# Tuning a minibinder against a putative pre-16S rRNA nuclease

Our starting design is a helical minibinder of 79 residues, set against a putative pre-16S rRNA nuclease from Alphaproteobacteria, or possibly one domain of it.

Target: MAIVSIEEFKQKLNGTSRLLALDIGTKTIGVAFGAILTGTVSPLKVINRKKMAIDAAQLKDYMDQYSCEGLVVGWPLNVDGTEGPRCQGVRDVMLELLKHIPDVPVVFFDERFSTHKAEKFMIEEVDYSRAKRGQIVDKMAAQVILQEFLELEMGISHIDQGGYR

Starting binder: MTEEEKKIEEMTAKEAVEVAREKARKLGKKNIDEKTKMYIKMAVTFRNMLAATDDPEEIEELREFAKKLAMRAVKRLSQ

Structure prediction before any mutation:
């Protein structure tokens, strides 16, 4: 079964695994790449959503290009921890995408505060002069999701350069 | 402005981010407050975004912000 628990997801991975993260929105899908071996995380693309078959083909191309062995998908819970329409939308999109992409484990990752912390930081500490903040947040969201997943669930820190076993 | 800050100001954004990371690594994560960790995290994030953008104005802004945040981190790590 493709959609799995965090524990099952981690059990299917190893120190050389490569991951993509998805930030699925109503109009876009943010995509980021991560390599467990190096602890690196890089944003790849913000896909402008069109039809599901077209969107899935683009995602499949990234998955093949980067040898993706798992997907980390942002789970946009309400602030109070409840599921809302955005979570149902993400689930519906993922179930349809799974019909068209390689069969890899997929985990939903709670993003409630990681993307909000990044946005708040942008407002307080970085002086983007226009609507540019929104565009930058959209481009960083998948990367932030993947960075948080690696740090919280895999023990990989952007500060440390130490290895794993 | 300290001598270390002057050296960092002459660096590229990538170099400045690595200086901040190495200084933080030497101190250890448990000895670094959350705000300083956030400066480093966001500096790394902006540096990584440079690979995903080809807009010259955005590139310059990302470099400027990554370097600025790295310098703030180093200043806090030096106190």
């Amino acid at each position: 079964m493709a959609i799995v628990s965090i524990e099952e997801f981690k059990q299917k991975l190893n120190g050389t695994s490569r991951l993509l993260a998805l930030d699925i929105g109503t109009k876009t899908i943010g995509v980021a790449f991560g390599a467990i071996l190096t602890g690196t995380v890089s944003p790849l693309k913000v896909i402008n959503r069109k039809k599901m078959a077209i969107d899935a083909a683009q995602l499949k191309d990234y998955m093949d290009q980067y040898s993706c062995e798992g997907l980390v998908v942002g789970w946009p819970l309400n602030v109070d921890g409840t599921e809302g329409p955005r979570c149902q939308g993400v689930r519906d999109v993922m179930l349809e995408l799974l019909k068209h992409i390689p069969d890899v484990p997929v985990v939903f990752f709670d993003e409630r505060f990681s993307t909000h912390k990044a946005e708040k930081f942008m407002i307080e500490e970085v002086d983007y002069s226009r609507a540019k903040r929104g565009q930058i947040v959209d481009k960083m969201a998948a990367q932030v999701i993947l960075q948080e997943f690696l740090e919280l669930e895999m023990g990989i820190s952007h500060i440390d350069q130490g290895g794993y076993r | 402005m300290t001598e270390e800050e002057k050296k960092i100001e002459e660096m590229t954004a990538k170099e400045a981010v690595e200086v901040a990371r190495e200084k933080a690594r030497k101190l250890g994560k448990k000895n670094i407050d959350e705000k300083t960790k956030m400066y480093i995290k966001m500096a790394v994030t902006f540096r990584n975004m440079l690979a995903a953008t080809d807009d010259p104005e955005e590139i310059e802004e990302l470099r400027e912000f990554a370097k600025k945040l790295a310098m703030r981190a180093v200043k806090r790590l030096s106190q």

Every structure and binding effect here comes from calculation, with nothing measured in the lab.

The binder's helix 3 supplies most of the interface, laying Met38, Tyr39, Met42, Phe46 and Met49 across a hydrophobic patch that includes the target's Phe121, Met122, Ile136 and Met140. Helix 4 covers the target's Val126 and Tyr128, while helix 2 and the following loop meet the target loop around His158. Salt bridges line the edges.

Residues numbered above 79 always belong to the target. Each mutant is built on the best design so far, the incumbent, and compared with it.

## 1. K35R

The binder's Lys35, on helix 3, forms a salt bridge with Glu125. Arginine here is predicted to boost binding, and becomes part of the incumbent. It pairs with both Glu124 and Glu125 and rests against Phe121. Its broad, flat guanidinium group probably suits this mix of acids and an aromatic ring.

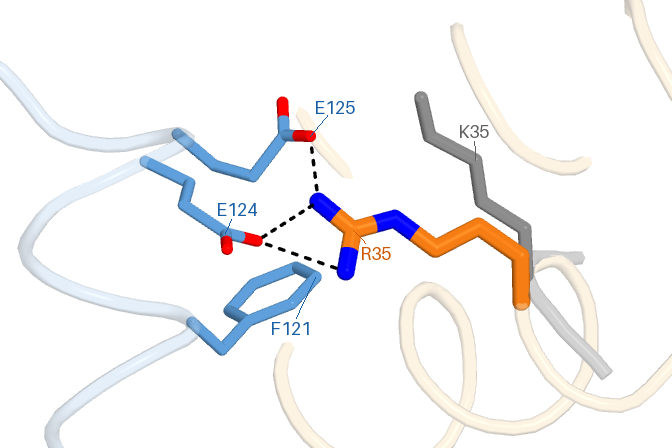
K35R beside the target's Phe121, Glu124 and Glu125, with the old side chain gray, the new one orange and target residues blue. Here and below, any dashes link polar atoms that lie close in one sampled model; a bond that most other predictions lack is treated as absent in the text.

## 2. R35A

Alanine now replaces that arginine, which touches Phe121, Glu124 and Glu125. The mutant is predicted to bind more weakly, so Arg35 stays. Ala35 makes no lasting contact, suggesting that the long, charged side chain earns its place.

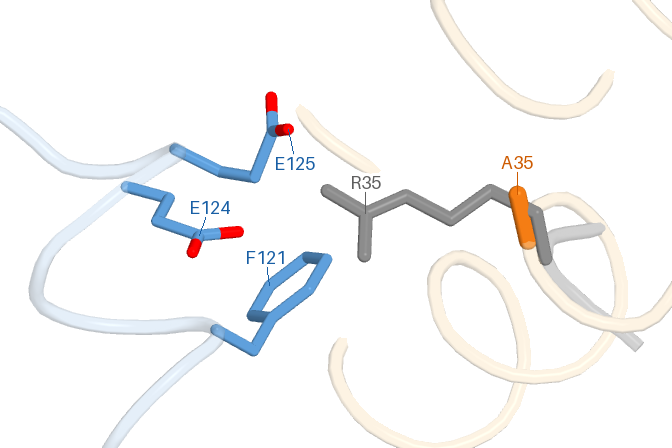
R35A with the target's Phe121, Glu124 and Glu125.

## 3. R47M, E58V and L69F

Arg47 on helix 3 has no regular target partner. On helix 4, Glu58 touches Ile136 and pairs with Lys139, and Leu69 leans on Phe121. Together the mutations are predicted to be harmless but no improvement, and the incumbent stands. Met47 reaches Tyr164 and Phe69 adds contact with Glu125, while Val58 loses touch with the target. Gains and losses may cancel.

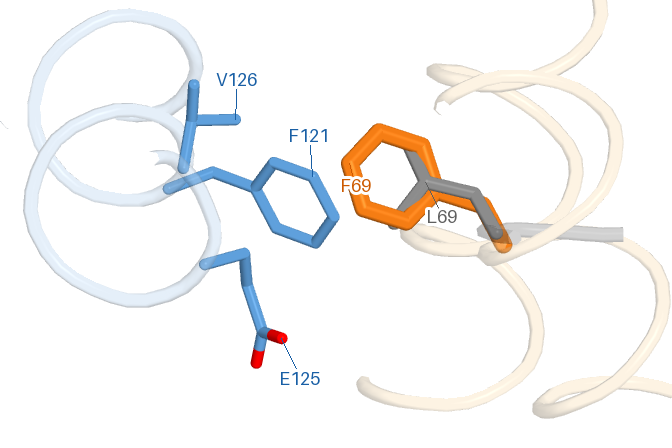
L69F with the target's Phe121, Glu125 and Val126.

## 4. K37Y

Lys37, on helix 3, only grazes His158 and Ile159. The tyrosine mutant is superior by the score and takes over as incumbent. Tyr37 lies against Glu151 and Ile159 and hydrogen-bonds to Glu151 and the His158 backbone. A ring with a polar tip seems to fit this partly greasy, partly polar spot. The binder also gains salt bridges from Lys29 to Glu151 and from Glu34 to Lys117.

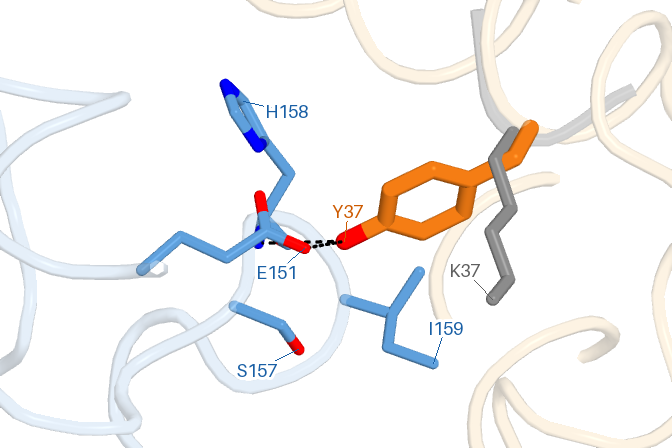
K37Y with the target's Glu151, Ser157, His158 and Ile159.

## 5. R21A, Y37M and R47Y

Arg21, on helix 2, touches Ile159 and hydrogen-bonds to its backbone. Tyr37 holds Glu151, His158 and Ile159, and Arg47 has no stable partner. The combination is predicted to diminish binding and is dropped. Ala21 and Met37 merely brush the target, and Tyr47 finds no partner either. Lost hydrogen bonds are a plausible cause, though no single mutation can be blamed.

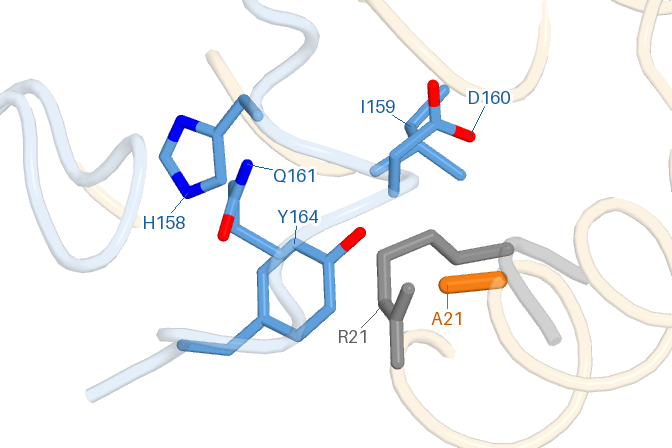
R21A with the target's His158, Ile159, Asp160, Gln161 and Tyr164.

## 6. A52R

Ala52, on helix 3, sits against Pro43 in a target strand. Arginine leaves predicted binding about unchanged and is not kept. It hydrogen-bonds to the backbone of the target's Pro43 and reaches the neighboring Leu44, but the binder's Met49 loses Ile136. New contacts need not bring a net gain.

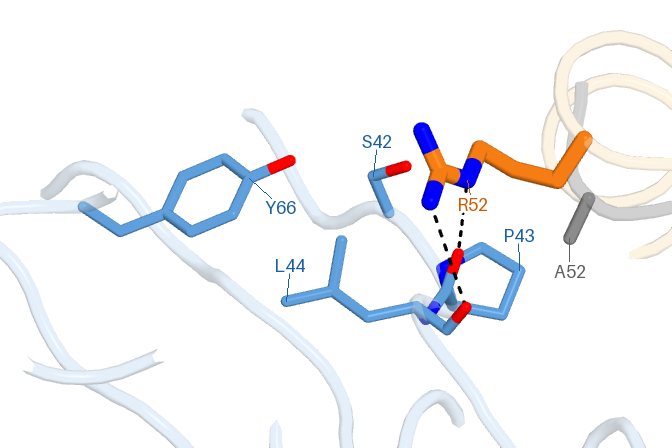
A52R with the target's Ser42, Pro43, Leu44 and Tyr66.

## 7. R21P

This time Arg21, with its hold on Ile159, changes alone. Proline is predicted to be harmful, and the arginine remains. Pro21 hardly reaches Ile159 and cannot donate a hydrogen bond. It may also distort helix 2.

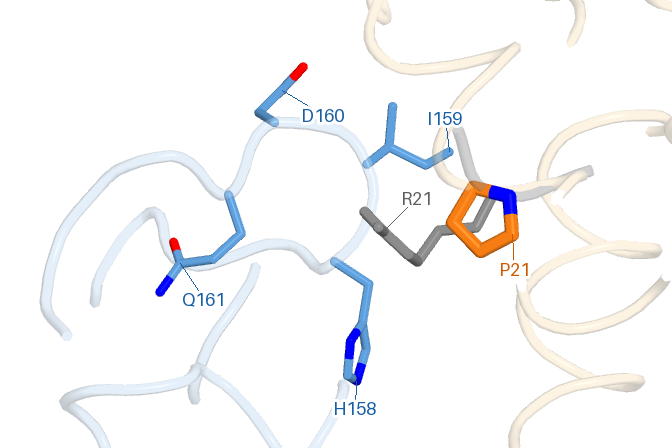
R21P with the target's His158, Ile159, Asp160 and Gln161.

## 8. G28V

Gly28 lies in the loop after helix 2, in glancing contact with Ile159. The valine mutant is inferior by the score and is set aside. Val28 has no persistent target contact, and Arg21 no longer rests on Ile159. The contacts explain little, but the loop may need a backbone shape that glycine adopts more easily.

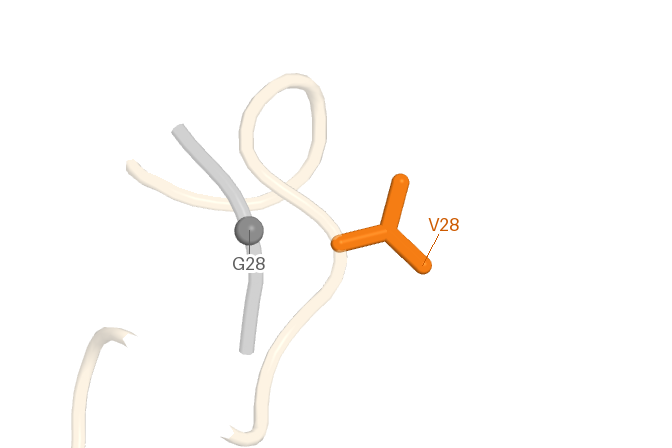
G28V, with no target residue near enough to draw.

## 9. Y39K

Tyr39, on helix 3, lies against Phe121 and Glu125 and hydrogen-bonds to the latter. With lysine, the design is predicted to bind more weakly, so tyrosine stays. Lys39 still touches Phe121 and forms a salt bridge with Glu125, which apparently does not make up for the ring's broad surface.

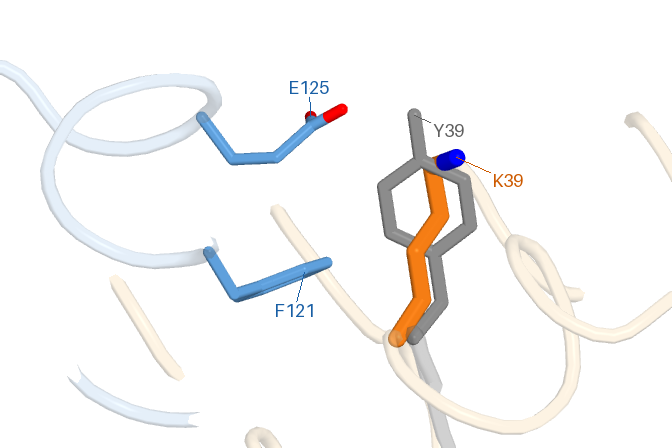
Y39K with the target's Phe121 and Glu125.

## 10. F65M

Phe65, on helix 4, covers Val126 and Tyr128 in a target loop. Methionine is predicted to be helpful and joins the incumbent. Met65 itself retains only Val126, but the binder's Phe46 gains Ile136, and Arg21 and Thr45 make new hydrogen bonds to His158 and Gln143, respectively. A more flexible side chain may let the whole interface settle.

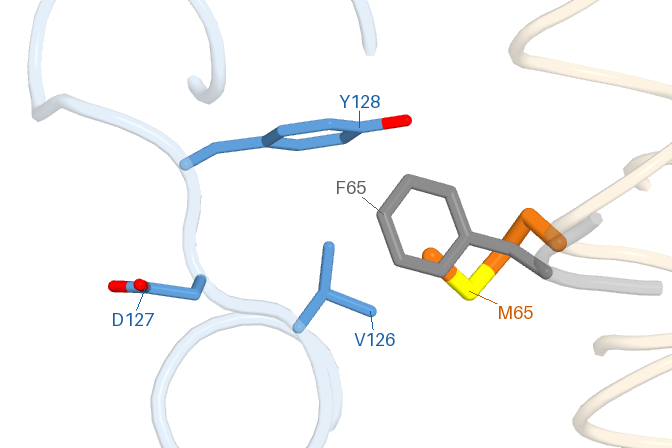
F65M with the target's Val126, Asp127 and Tyr128.

## 11. M42R

Met42, in the middle of helix 3, nestles among Ala118, Phe121 and Met140. Arginine is predicted to diminish binding and is discarded. Only the Phe121 contact survives, while the binder's Met38 loses Lys117 and Phe46 loses Met140. This hydrophobic pocket probably accommodates a charge poorly.

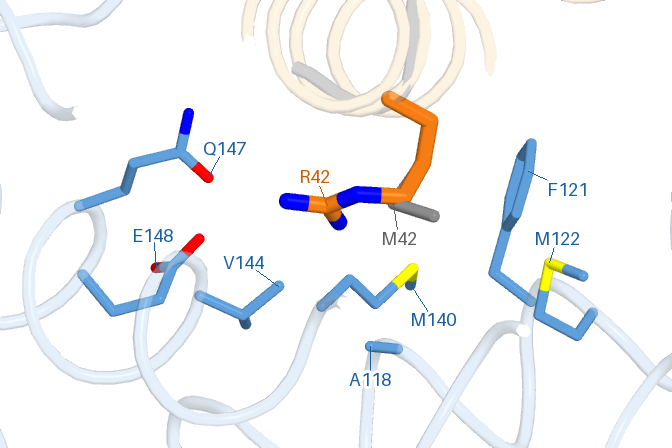
M42R with nearby target residues, including Ala118, Phe121, Met122 and Met140.

## 12. K29M, K41E and F46Y

Lys29, in the binder's loop, pairs with Glu151. On helix 3, Lys41 pairs with Glu148 and touches His158, and Phe46 sits among Met122, Ile136 and Met140. This mutant is far inferior by the score, leaving the incumbent in place. No reliable bound arrangement emerges. Lost salt bridges, an acid facing Glu148 and a hydroxyl in a greasy pocket could all contribute.

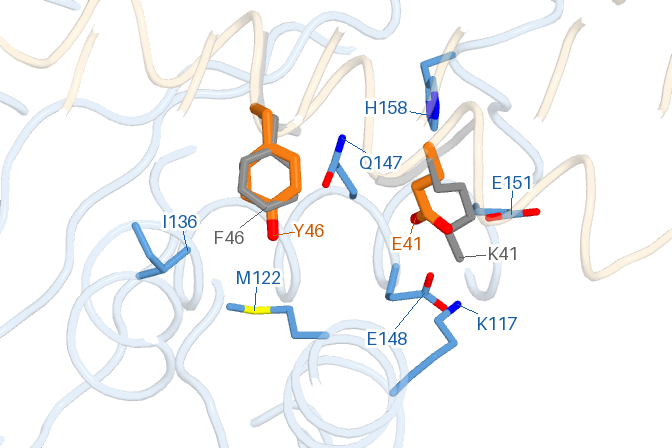
K41E and F46Y with nearby target residues, including Met122, Ile136, Glu148 and His158.

## 13. R21K, K41E and L69Y

Arg21 now hydrogen-bonds to the His158 backbone, Lys41 pairs with Glu148, and Leu69 touches Phe121. The trio is predicted to bind far more weakly and is rejected. Again, the binder's placement is too uncertain to read contacts. K41E, shared with the previous mutant, is the natural suspect because it puts like charges together, but it is never tested alone.

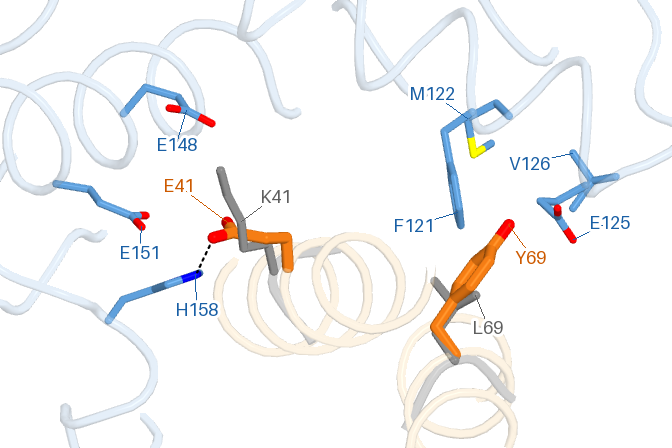
K41E and L69Y with nearby target residues, including Phe121, Glu125, Glu148 and His158.

## 14. K41H

Lys41, the partner of Glu148 and His158, becomes histidine. The mutation is predicted to be harmful, so lysine is retained. His41 hydrogen-bonds to Gln147 and Glu148 and still touches His158, but the salt bridge is gone, as are hydrogen bonds from the binder's Arg21 and Asn48. Glu148 seems to prefer a full positive charge to a mostly neutral ring.

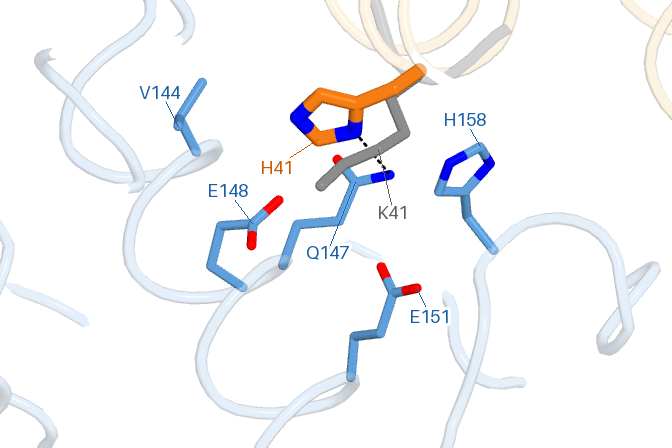
K41H with the target's Val144, Gln147, Glu148, Glu151 and His158.

## 15. A24R

Ala24, on helix 2, rests against Ile159. The arginine mutant is inferior by the score and goes no further. Arg24 forms a salt bridge with Asp160, but gives up Ile159, and Lys29 parts from Glu151. A bulky side chain may crowd this corner.

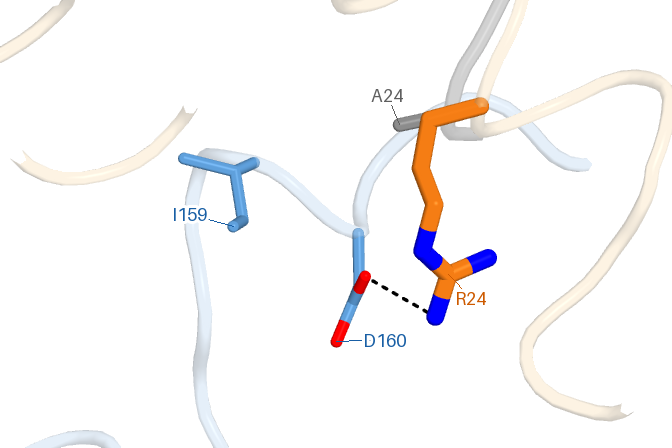
A24R with the target's Ile159 and Asp160.

## 16. A24G, V44N and R72E

Ala24 touches Ile159, Val44 on helix 3 skims Gln143 and Gln147, and Arg72 on helix 4 pairs with Glu125. Together the mutations are predicted to boost binding, giving a new incumbent. Gly24 and Asn44 make only faint contact, and Glu72 none that lasts. Elsewhere, the binder's Arg25 gains a hydrogen bond to the Ile159 backbone and Met42 reaches Met122. A subtle repositioning may be responsible, but the credit cannot be divided.

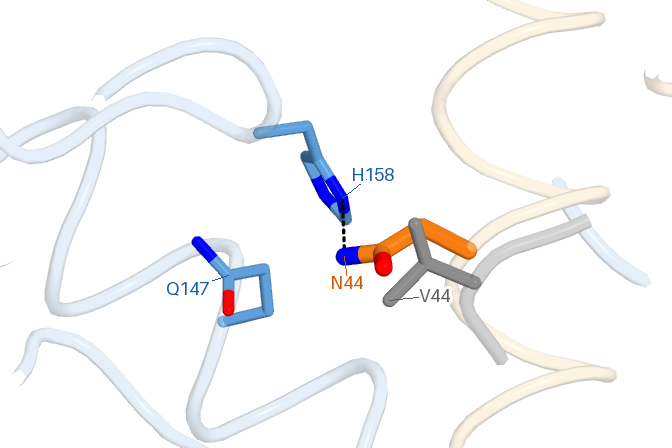
V44N with the target's Gln147 and His158.

## What this target wants

The best design overall carries A24G, K35R, K37Y, V44N, F65M and R72E. It is predicted to bind far more tightly than the start, with a confidently modelled interface.

Final binder: MTEEEKKIEEMTAKEAVEVAREKGRKLGKKNIDERTYMYIKMANTFRNMLAATDDPEEIEELREMAKKLAMEAVKRLSQ

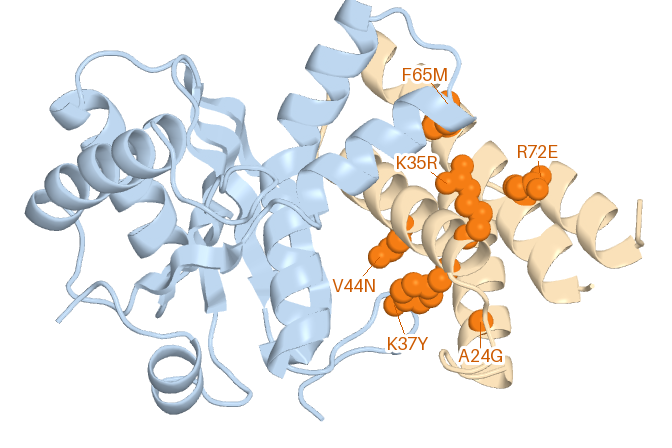
The final complex, with the target pale blue, the binder pale orange and side chains that differ from the start as orange spheres.

The predictions favor a hydrophobic center on helix 3. Met42 fills the pocket by Phe121 and Met140, flanked by Met38, Phe46 and Met49, although those neighbors are never changed alone. On helix 4, methionine at 65 is preferred to phenylalanine beside Val126.

Around that center, the predictions favor positive charges facing the target's acids: Arg35 at Glu124 and Glu125, and Lys41 at Glu148. Tyrosines at 37 and 39 supply both surface and hydrogen bonds, and each outperforms lysine. Arg21 reaches the backbone of the His158 loop, while binder positions 24 and 28 appear best kept small.

The models argue against a charge in the pocket at 42, proline at 21, trimming 35 to alanine, and giving up the positive charge at 41. Nor is a new salt bridge enough on its own: those made by Lys39 and Arg24 both come with weaker predicted binding.